# Changes to a minibinder for a Rieske domain-containing protein

The target is a Rieske domain-containing protein from the Terrabacteria group.

Target sequence: MKKHIVCREEEMNPGSKRCVEVGKRAFVLVRTPDGSYQALRDVCPHQGARLSDGELTGTNLPSCVGEYDYGRKGEILRCPWHRWEFDVTSGDALVADRQSRVKHYEVTVEDGYVVLHC

Starting binder sequence: SEKKRLFRLILRIMKRKYGKEFKYIRMFYDKYVKNGEPIDEDDILEFEDMIYMYGAAEDPELPEYVEEFYNAN

Predicted structure:
Amino acid sequence: MKKHIVCREEEMNPGSKRCVEVGKRAFVLVRTPDGSYQALRDVCPHQGARLSDGELTGTNLPSCVGEYDYGRKGEILRCPWHRWEFDVTSGDALVADRQSRVKHYEVTVEDGYVVLHC
Amino acid sequence: SEKKRLFRLILRIMKRKYGKEFKYIRMFYDKYVKNGEPIDEDDILEFEDMIYMYGAAEDPELPEYVEEFYNAN
Repeated sequence: MKKHIVCREEEMNPGSKRCVEVGKRAFVLVRTPDGSYQALRDVCPHQGARLSDGELTGTNLPSCVGEYDYGRKGEILRCPWHRWEFDVTSGDALVADRQSRVKHYEVTVEDGYVVLHC
Repeated sequence: SEKKRLFRLILRIMKRKYGKEFKYIRMFYDKYVKNGEPIDEDDILEFEDMIYMYGAAEDPELPEYVEEFYNAN
């Protein structure tokens, strides 16, 4: 793993995303609403769409029997073509029985810079 | 090289098993197996991501080839 400086911390608003290219690989960098940074490969495993062209959203979470609470807004990345959904904190698909996931990469903040480890 | 040979071998198997559903696998297969384009270090890194993304190391047919790929020069 190597370190790549992406931007200053303040260049990304919470709840936003951007595409970052390192060599031939593209990554989608997400700043979650709580201010943390997450990175996924910028490719949907289904048909190869750019995930950075998709939508940051939330998901319905179980609460009581037969009930759901909407949560995790800005932590779910929806593919723009077929609306496959991925947890930005892990790269896991929300539909657990799908044979595919997106690789997650570490992001740190160092001296006010956002650093991608890939 | 042995790593590039295993790259193409694993990709042939992945295309056969998963290629009907997954266009990203077919695109990679067409480029590096069908058309024979050269493989560089960035391609190897991307292919390692693909192995992870599709759970190839956990497929009953692939684990020994995947292990050989990671160990190859």

All structures and outcomes here are computed predictions, and none has been tested by experiment.

1. The first design makes the changes Y18W and F22N in the starting binder, which serves as the baseline. Y18, in helix 1, grazes target Q99, while the loop residue F22 rests against target H46 and W84. The modelled interface deteriorates sharply, and no reliable pose emerges. Asparagine is probably a poor substitute for a ring among aromatic neighbors, although the bulkier tryptophan may also contribute.

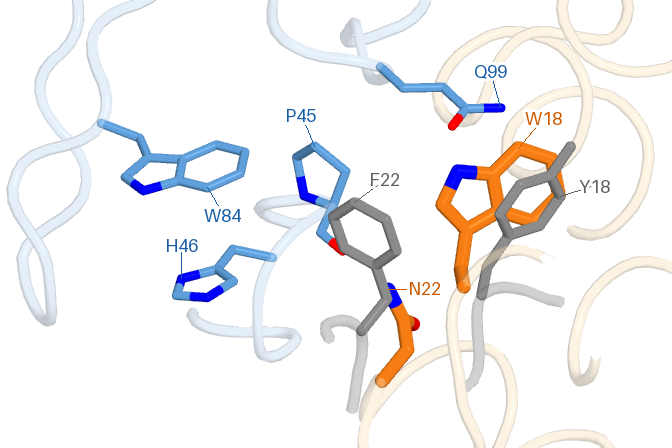
F22N and Y18W, overlaid on the baseline pose near target P45, H46, W84 and Q99, with old side chains gray, new ones orange and target residues blue. Each close-up shows one of several predicted models, with close polar atoms joined by dashes; the discussion ignores those that don't recur across predictions.

2. Y18S is paired with Y52D. Besides the light touch of Y18 on target Q99, this involves helix 3, where Y52 lies against target R101 and K103 and shares a backbone hydrogen bond with R101. The calculation strongly disfavors the pair and finds no convincing placement. Aspartate matches these basic residues in charge, but may be too short to cover their long side chains as a ring does.

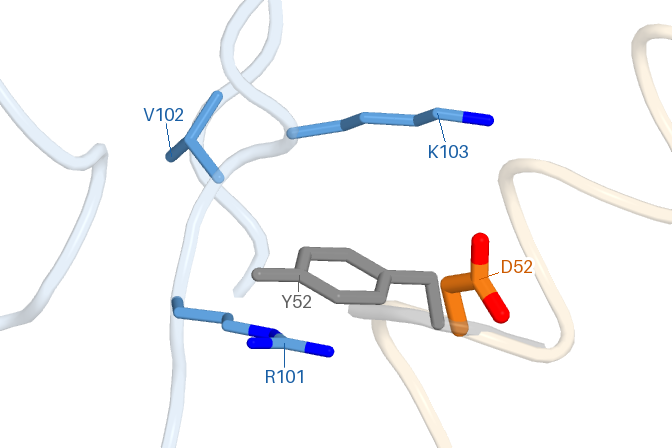
Y52D beside target R101, V102 and K103.

3. F22Y adds a hydroxyl to the ring contacting target H46 and W84, and E58R reverses a loop charge that forms a salt bridge with target R101. Predicted affinity falls steeply. Y22 meets target P45 and H46 but not W84, R58 sits near the like-charged R101, and binder Y52 loses its hydrogen bond to R101. Both sites are disturbed, so neither change can be singled out.

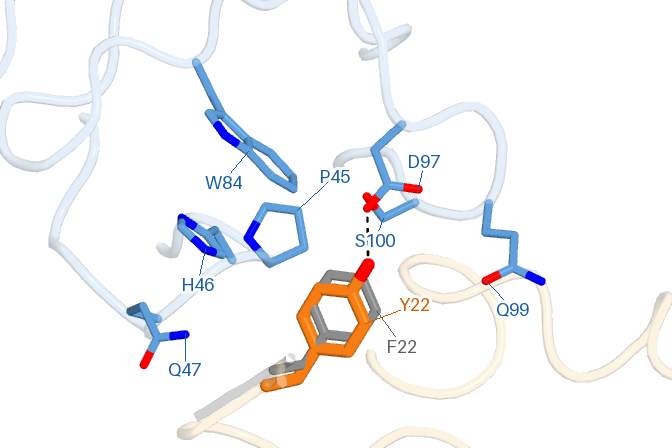
F22Y among target P45, H46, W84 and S100.

4. Here F22Y accompanies K23L and D40H. Next to the F22 contact, K23 in helix 2 lies on target Q47 and hydrogen-bonds, backbone to backbone, with target H46; the loop residue D40 pairs with target K24. The set is predicted to be highly deleterious, leaving the pose uncertain. Removing an acid from K24 while altering the segment beside H46 may weaken separate anchors at once.

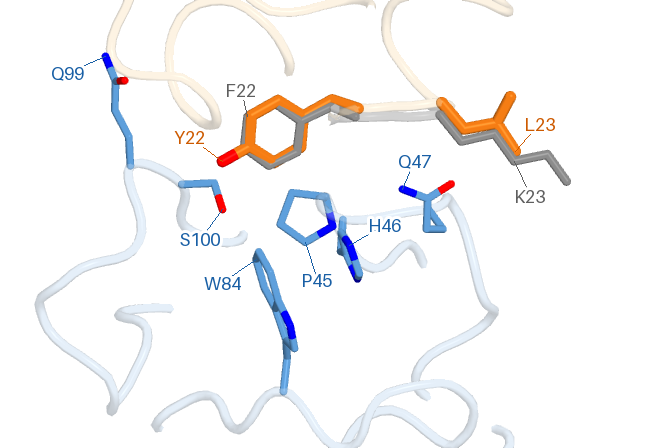
F22Y and K23L near target H46, Q47 and W84.

5. This design combines E46A, Y54R and E58H. In helix 3, E46 brushes target R25 and R41, and Y54 contacts target P45 and S100 while hydrogen-bonding to the P45 backbone; E58 pairs with target R101. The changes are predicted to destabilize the complex severely, and no dependable pose is found. Losing acids and gaining an arginine plausibly suits this basic surface poorly, as might losing the ring against proline.

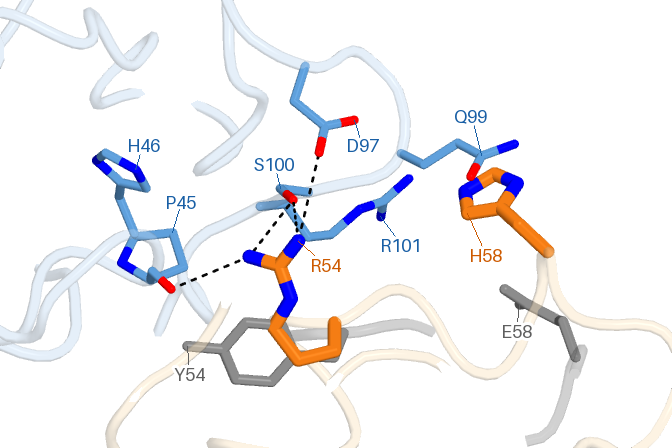
Y54R and E58H near target P45, S100 and R101.

6. R16K in helix 1 and P63A in helix 4 alter residues with no lasting target contact. The modelled interface improves, and this design becomes the baseline. Neither new residue engages the target, so contacts do not explain the gain. Alanine may support helix 4 better than proline, but its effect is not isolated.

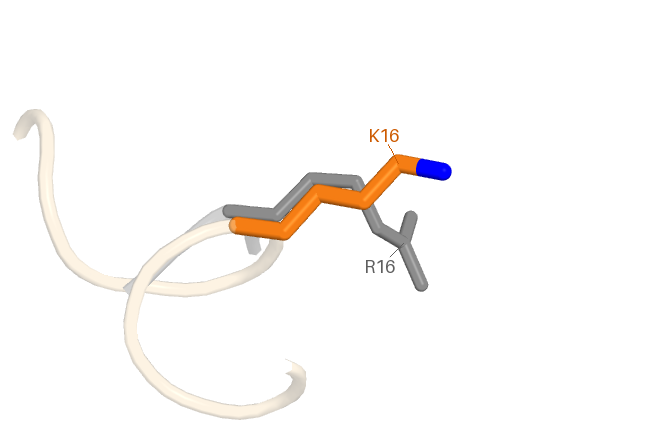
R16K, with no target residue close enough to draw.

7. E68L replaces a helix 4 acid that lies away from the interface. The change is predicted to be neutral and is not kept. Leucine also stays clear of the target, which probably explains the indifference.

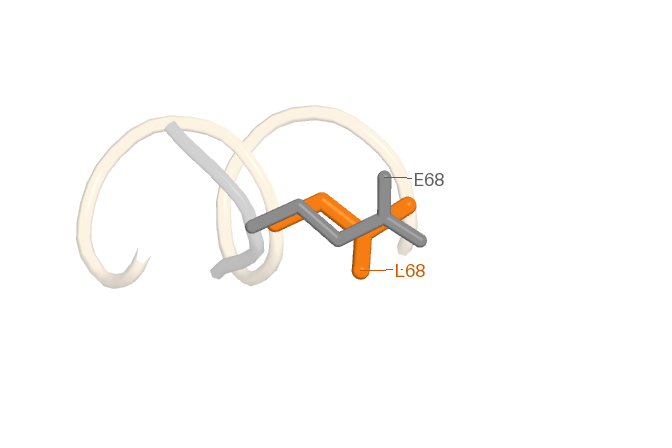
E68L, with no target residue within drawing range.

8. Y24E, Y52E and M53L arrive together. Y24, in helix 2, rests on target V43 and G48, and Y52 on target R101 and K103. M53, in helix 3, fits among target V43, P45, R101 and V102, and its backbone bonds to that of R101. Predicted affinity drops drastically, with no trustworthy pose. Exchanging rings for acids likely sacrifices packing, and branched leucine may fit less well than flexible methionine.

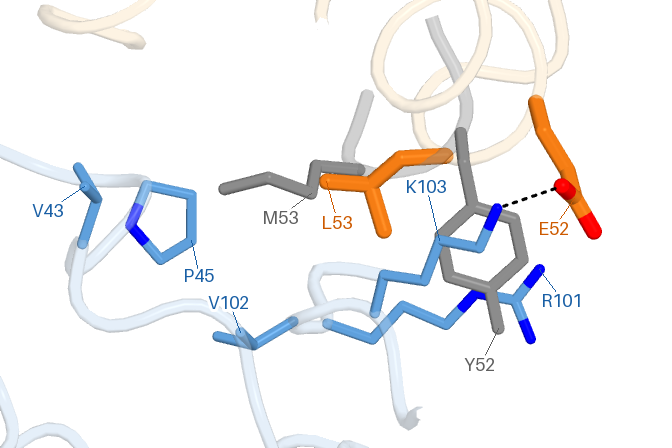
M53L and Y52E near target V43, P45, R101, V102 and K103.

9. E58R is now made alone, replacing the partner of target R101. Predicted affinity is essentially unchanged, and the baseline stands. R58 again lies near R101, so this salt bridge appears dispensable, and charge reversal alone is an unlikely explanation for design 3.

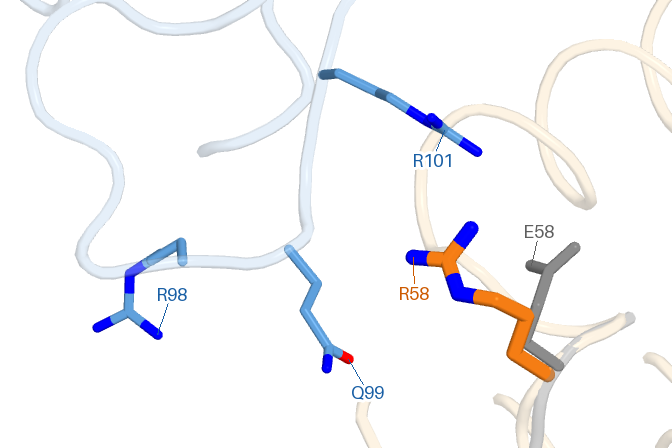
E58R near target R98, Q99 and R101.

10. E21R joins F22Y. E21, in helix 1, shares a backbone hydrogen bond with target Q47 and sits near the like-charged target D97; F22 contacts target H46 and W84. The pair is disfavored by the calculation and set aside. Yet R21 forms a salt bridge with D97, while Y22 hydrogen-bonds to D97 and adds packing on target Q99 and S100. The lost bond to Q47 may matter more than these additions.

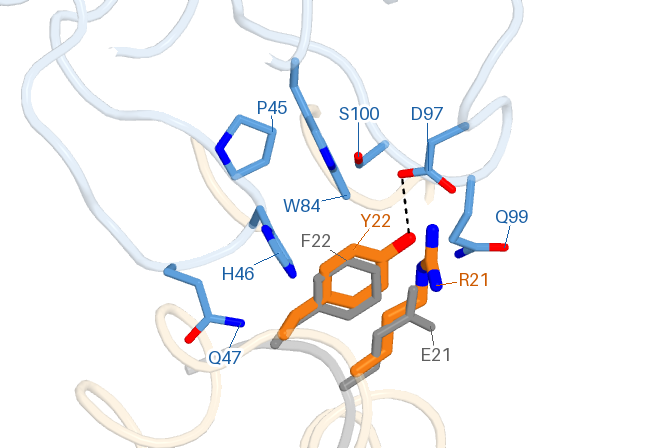
F22Y and E21R near target H46, Q47, W84 and D97.

11. M27L changes a helix 2 residue that only skims target Q47. It is predicted to be beneficial and enters the baseline. L27 has no persistent target contact, so any advantage is presumably indirect, perhaps through firmer packing of the helix within the binder.

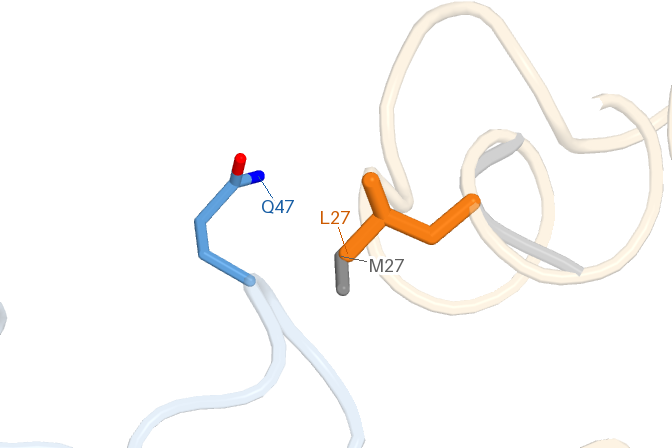
M27L near target Q47.

12. K23Q and M53Q alter the residues whose backbones bond to target H46 and R101, respectively; M53 also occupies the patch around target V43, P45 and V102. The modelled interface deteriorates. Q23 bonds to target Q47 instead of H46. Q53 still touches R101 and V102, but leaves V43 and P45 and bonds to the target K103 backbone instead. Binder E46 also slips off target R25. A polar amide may suit the nonpolar patch poorly, though K23Q could share responsibility.

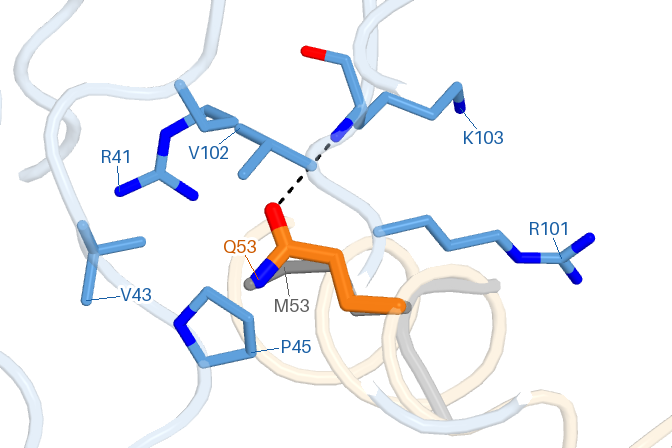
M53Q among target V43, P45, R101, V102 and K103.

13. F22Y, at the contact with target H46 and W84, is combined with D30N, at a helix 2 position off the interface. The calculation shows no clear preference, and neither change is retained. Y22 keeps both neighbors and touches target S100, while N30 makes no steady contact. Tyrosine thus seems tolerable here, suggesting that the earlier losses with F22Y depend on its accompanying changes or background.

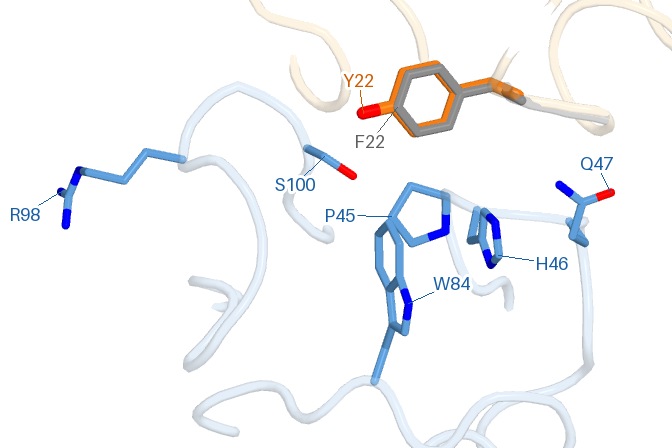
F22Y beside target H46, W84 and S100.

14. N35K, F47L and E68L change helices 2, 3 and 4, all at positions without steady target contact. Together they are predicted to stabilize the complex, and all pass into the baseline. The new residues stay off the target, but binder Y24, D40 and D49 gain packing on target G48, K24 and K103, respectively, while E46 loses its packing on target R25. The binder may settle differently on the surface. E68L was neutral alone, which points to the other changes or to the combination.

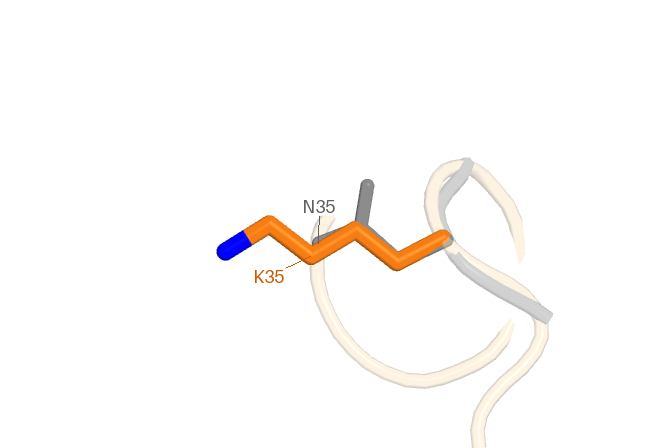
N35K, with no target residue near enough to show.

15. The changes are Y18S, E21G and M53D. In the baseline, Y18 lies on target Q99, E21 has its backbone bond with target Q47, and M53 contacts target P45, R101 and V102. Predicted affinity falls markedly. G21 preserves its bond, but S18 loses contact, and D53 gains a salt bridge with target R41 while leaving P45 and V102. Binder F22 parts from target W84 and S100, K23 loses its bond to target H46, and K31 nears the like-charged target K24. The new ion pair apparently cannot offset the lost packing.

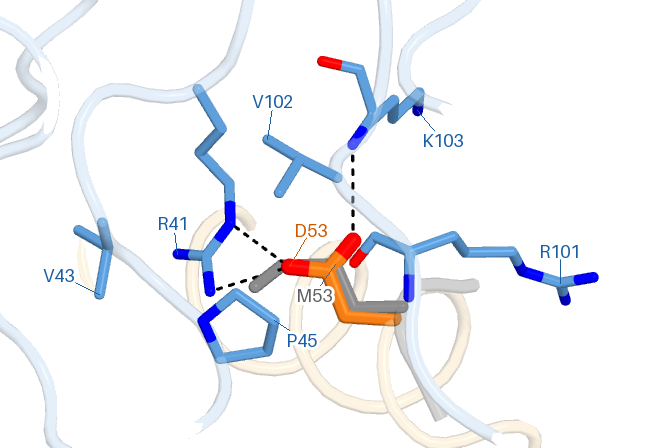
M53D among target R41, P45, R101, V102 and K103.

16. E21D, Y24E and I25V are introduced together. E21 bonds to target Q47, Y24 covers target V43 and G48 and bonds to the target H46 backbone, and I25 has no steady target contact. The calculation heavily disfavors this design. D21 keeps its bond, V25 stays clear, and E24 still touches V43 and G48. However, positions 23 and 24 both lose their bonds to H46, and binder F22 leaves target W84 and S100. The start of helix 2 seems to shift out of register.

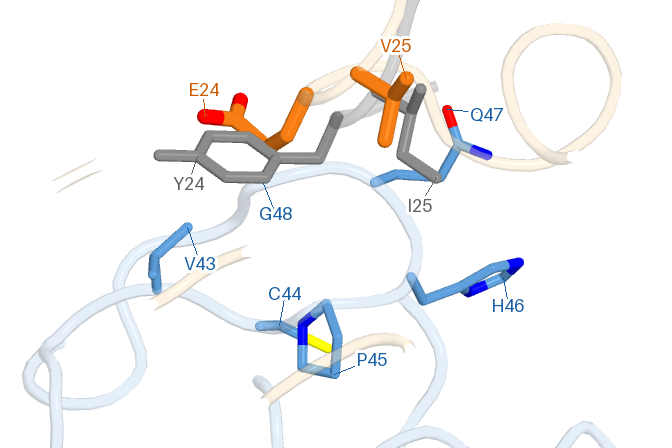
Y24E and I25V near target V43, H46, Q47 and G48.

17. D42E and D49E each lengthen a helix 3 acid by one methylene. D42 contacts target G23 and K24 and bonds to the K24 backbone; D49 forms salt bridges with target R25, R41 and K103 and a hydrogen bond with target Y105. The pair is predicted to be strongly deleterious. E42 preserves its contacts, whereas E49 keeps the R41 bridge and Y105 bond but loses the bridges to R25 and K103. Binder F22, D40 and M53 also lose some packing. Aspartate's shorter reach probably centers the charge better in this basic cluster, although D49E is not tested alone.

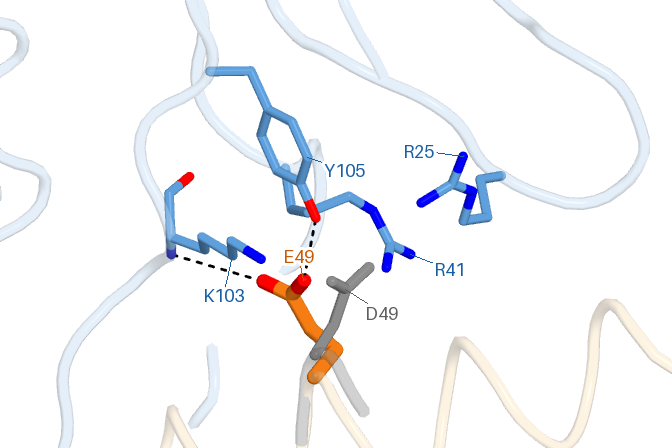
D49E among target R25, R41, K103 and Y105.

18. Y24F removes the hydroxyl from the residue contacting target V43, H46 and G48, while E46K reverses a charge paired with target R41. The modelled interface deteriorates greatly. F24 retains only V43, and K46 turns to target K24 and R25, bonding to the K24 backbone. Binder Y18, F22 and D49 lose packing on target Q99, S100 and K103, respectively. Either a lysine among basic residues or looser seating at position 24 could be responsible.

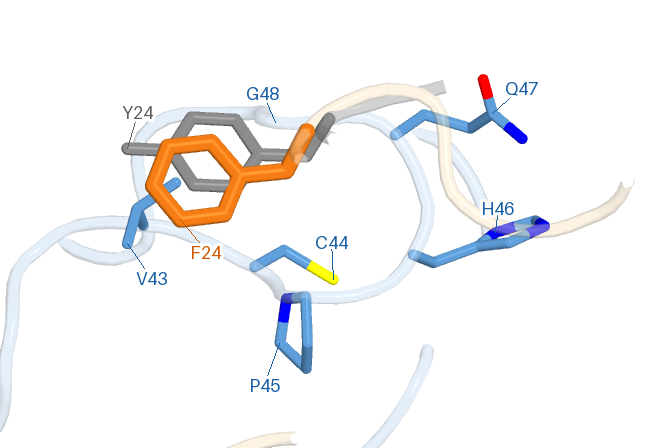
Y24F near target V43, H46 and G48.

The best design overall is design 14, which carries R16K, M27L, N35K, F47L, P63A and E68L. Its modelled interface is confident and far better than that of the starting binder.

Final binder sequence: SEKKRLFRLILRIMKKKYGKEFKYIRLFYDKYVKKGEPIDEDDILELEDMIYMYGAAEDPELAEYVELFYNAN

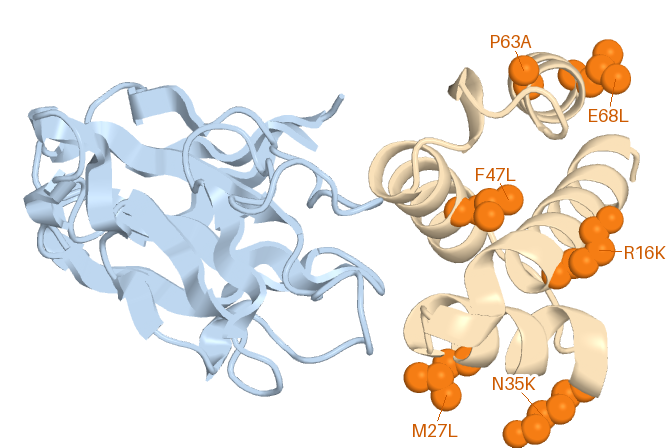
The final complex, with the target pale blue, the binder pale orange and side chains that differ from the start as orange spheres.

The predictions favor a binder that offers acids to the target's basic surface and nonpolar bulk to the neighboring loops. Binder D40, D42 and D43 surround target K24, E46 pairs with target R41, and a short acid at position 49 reaches target R25, R41, K103 and Y105. Position 53 appears to need a flexible, nonpolar methionine against target P45 and V102. Aromatic residues suit position 22 at target H46 and W84, position 24 at V43 and G48, position 52 along R101 and K103, and position 54 on P45. Backbone hydrogen bonds from positions 23 and 24 to target H46, and from 52 and 53 to target R101, complete the fit.

The calculations argue against trading these rings or the methionine for polar residues, lengthening D49, reversing the charge of E46, or pursuing a new salt bridge at the expense of packing, although each caution rests on combined changes. The charge at position 58 matters little on its own. Every predicted gain comes from positions at or beyond the edge of the interface, so the favored course is to preserve the contacting side chains and refine the helices behind them.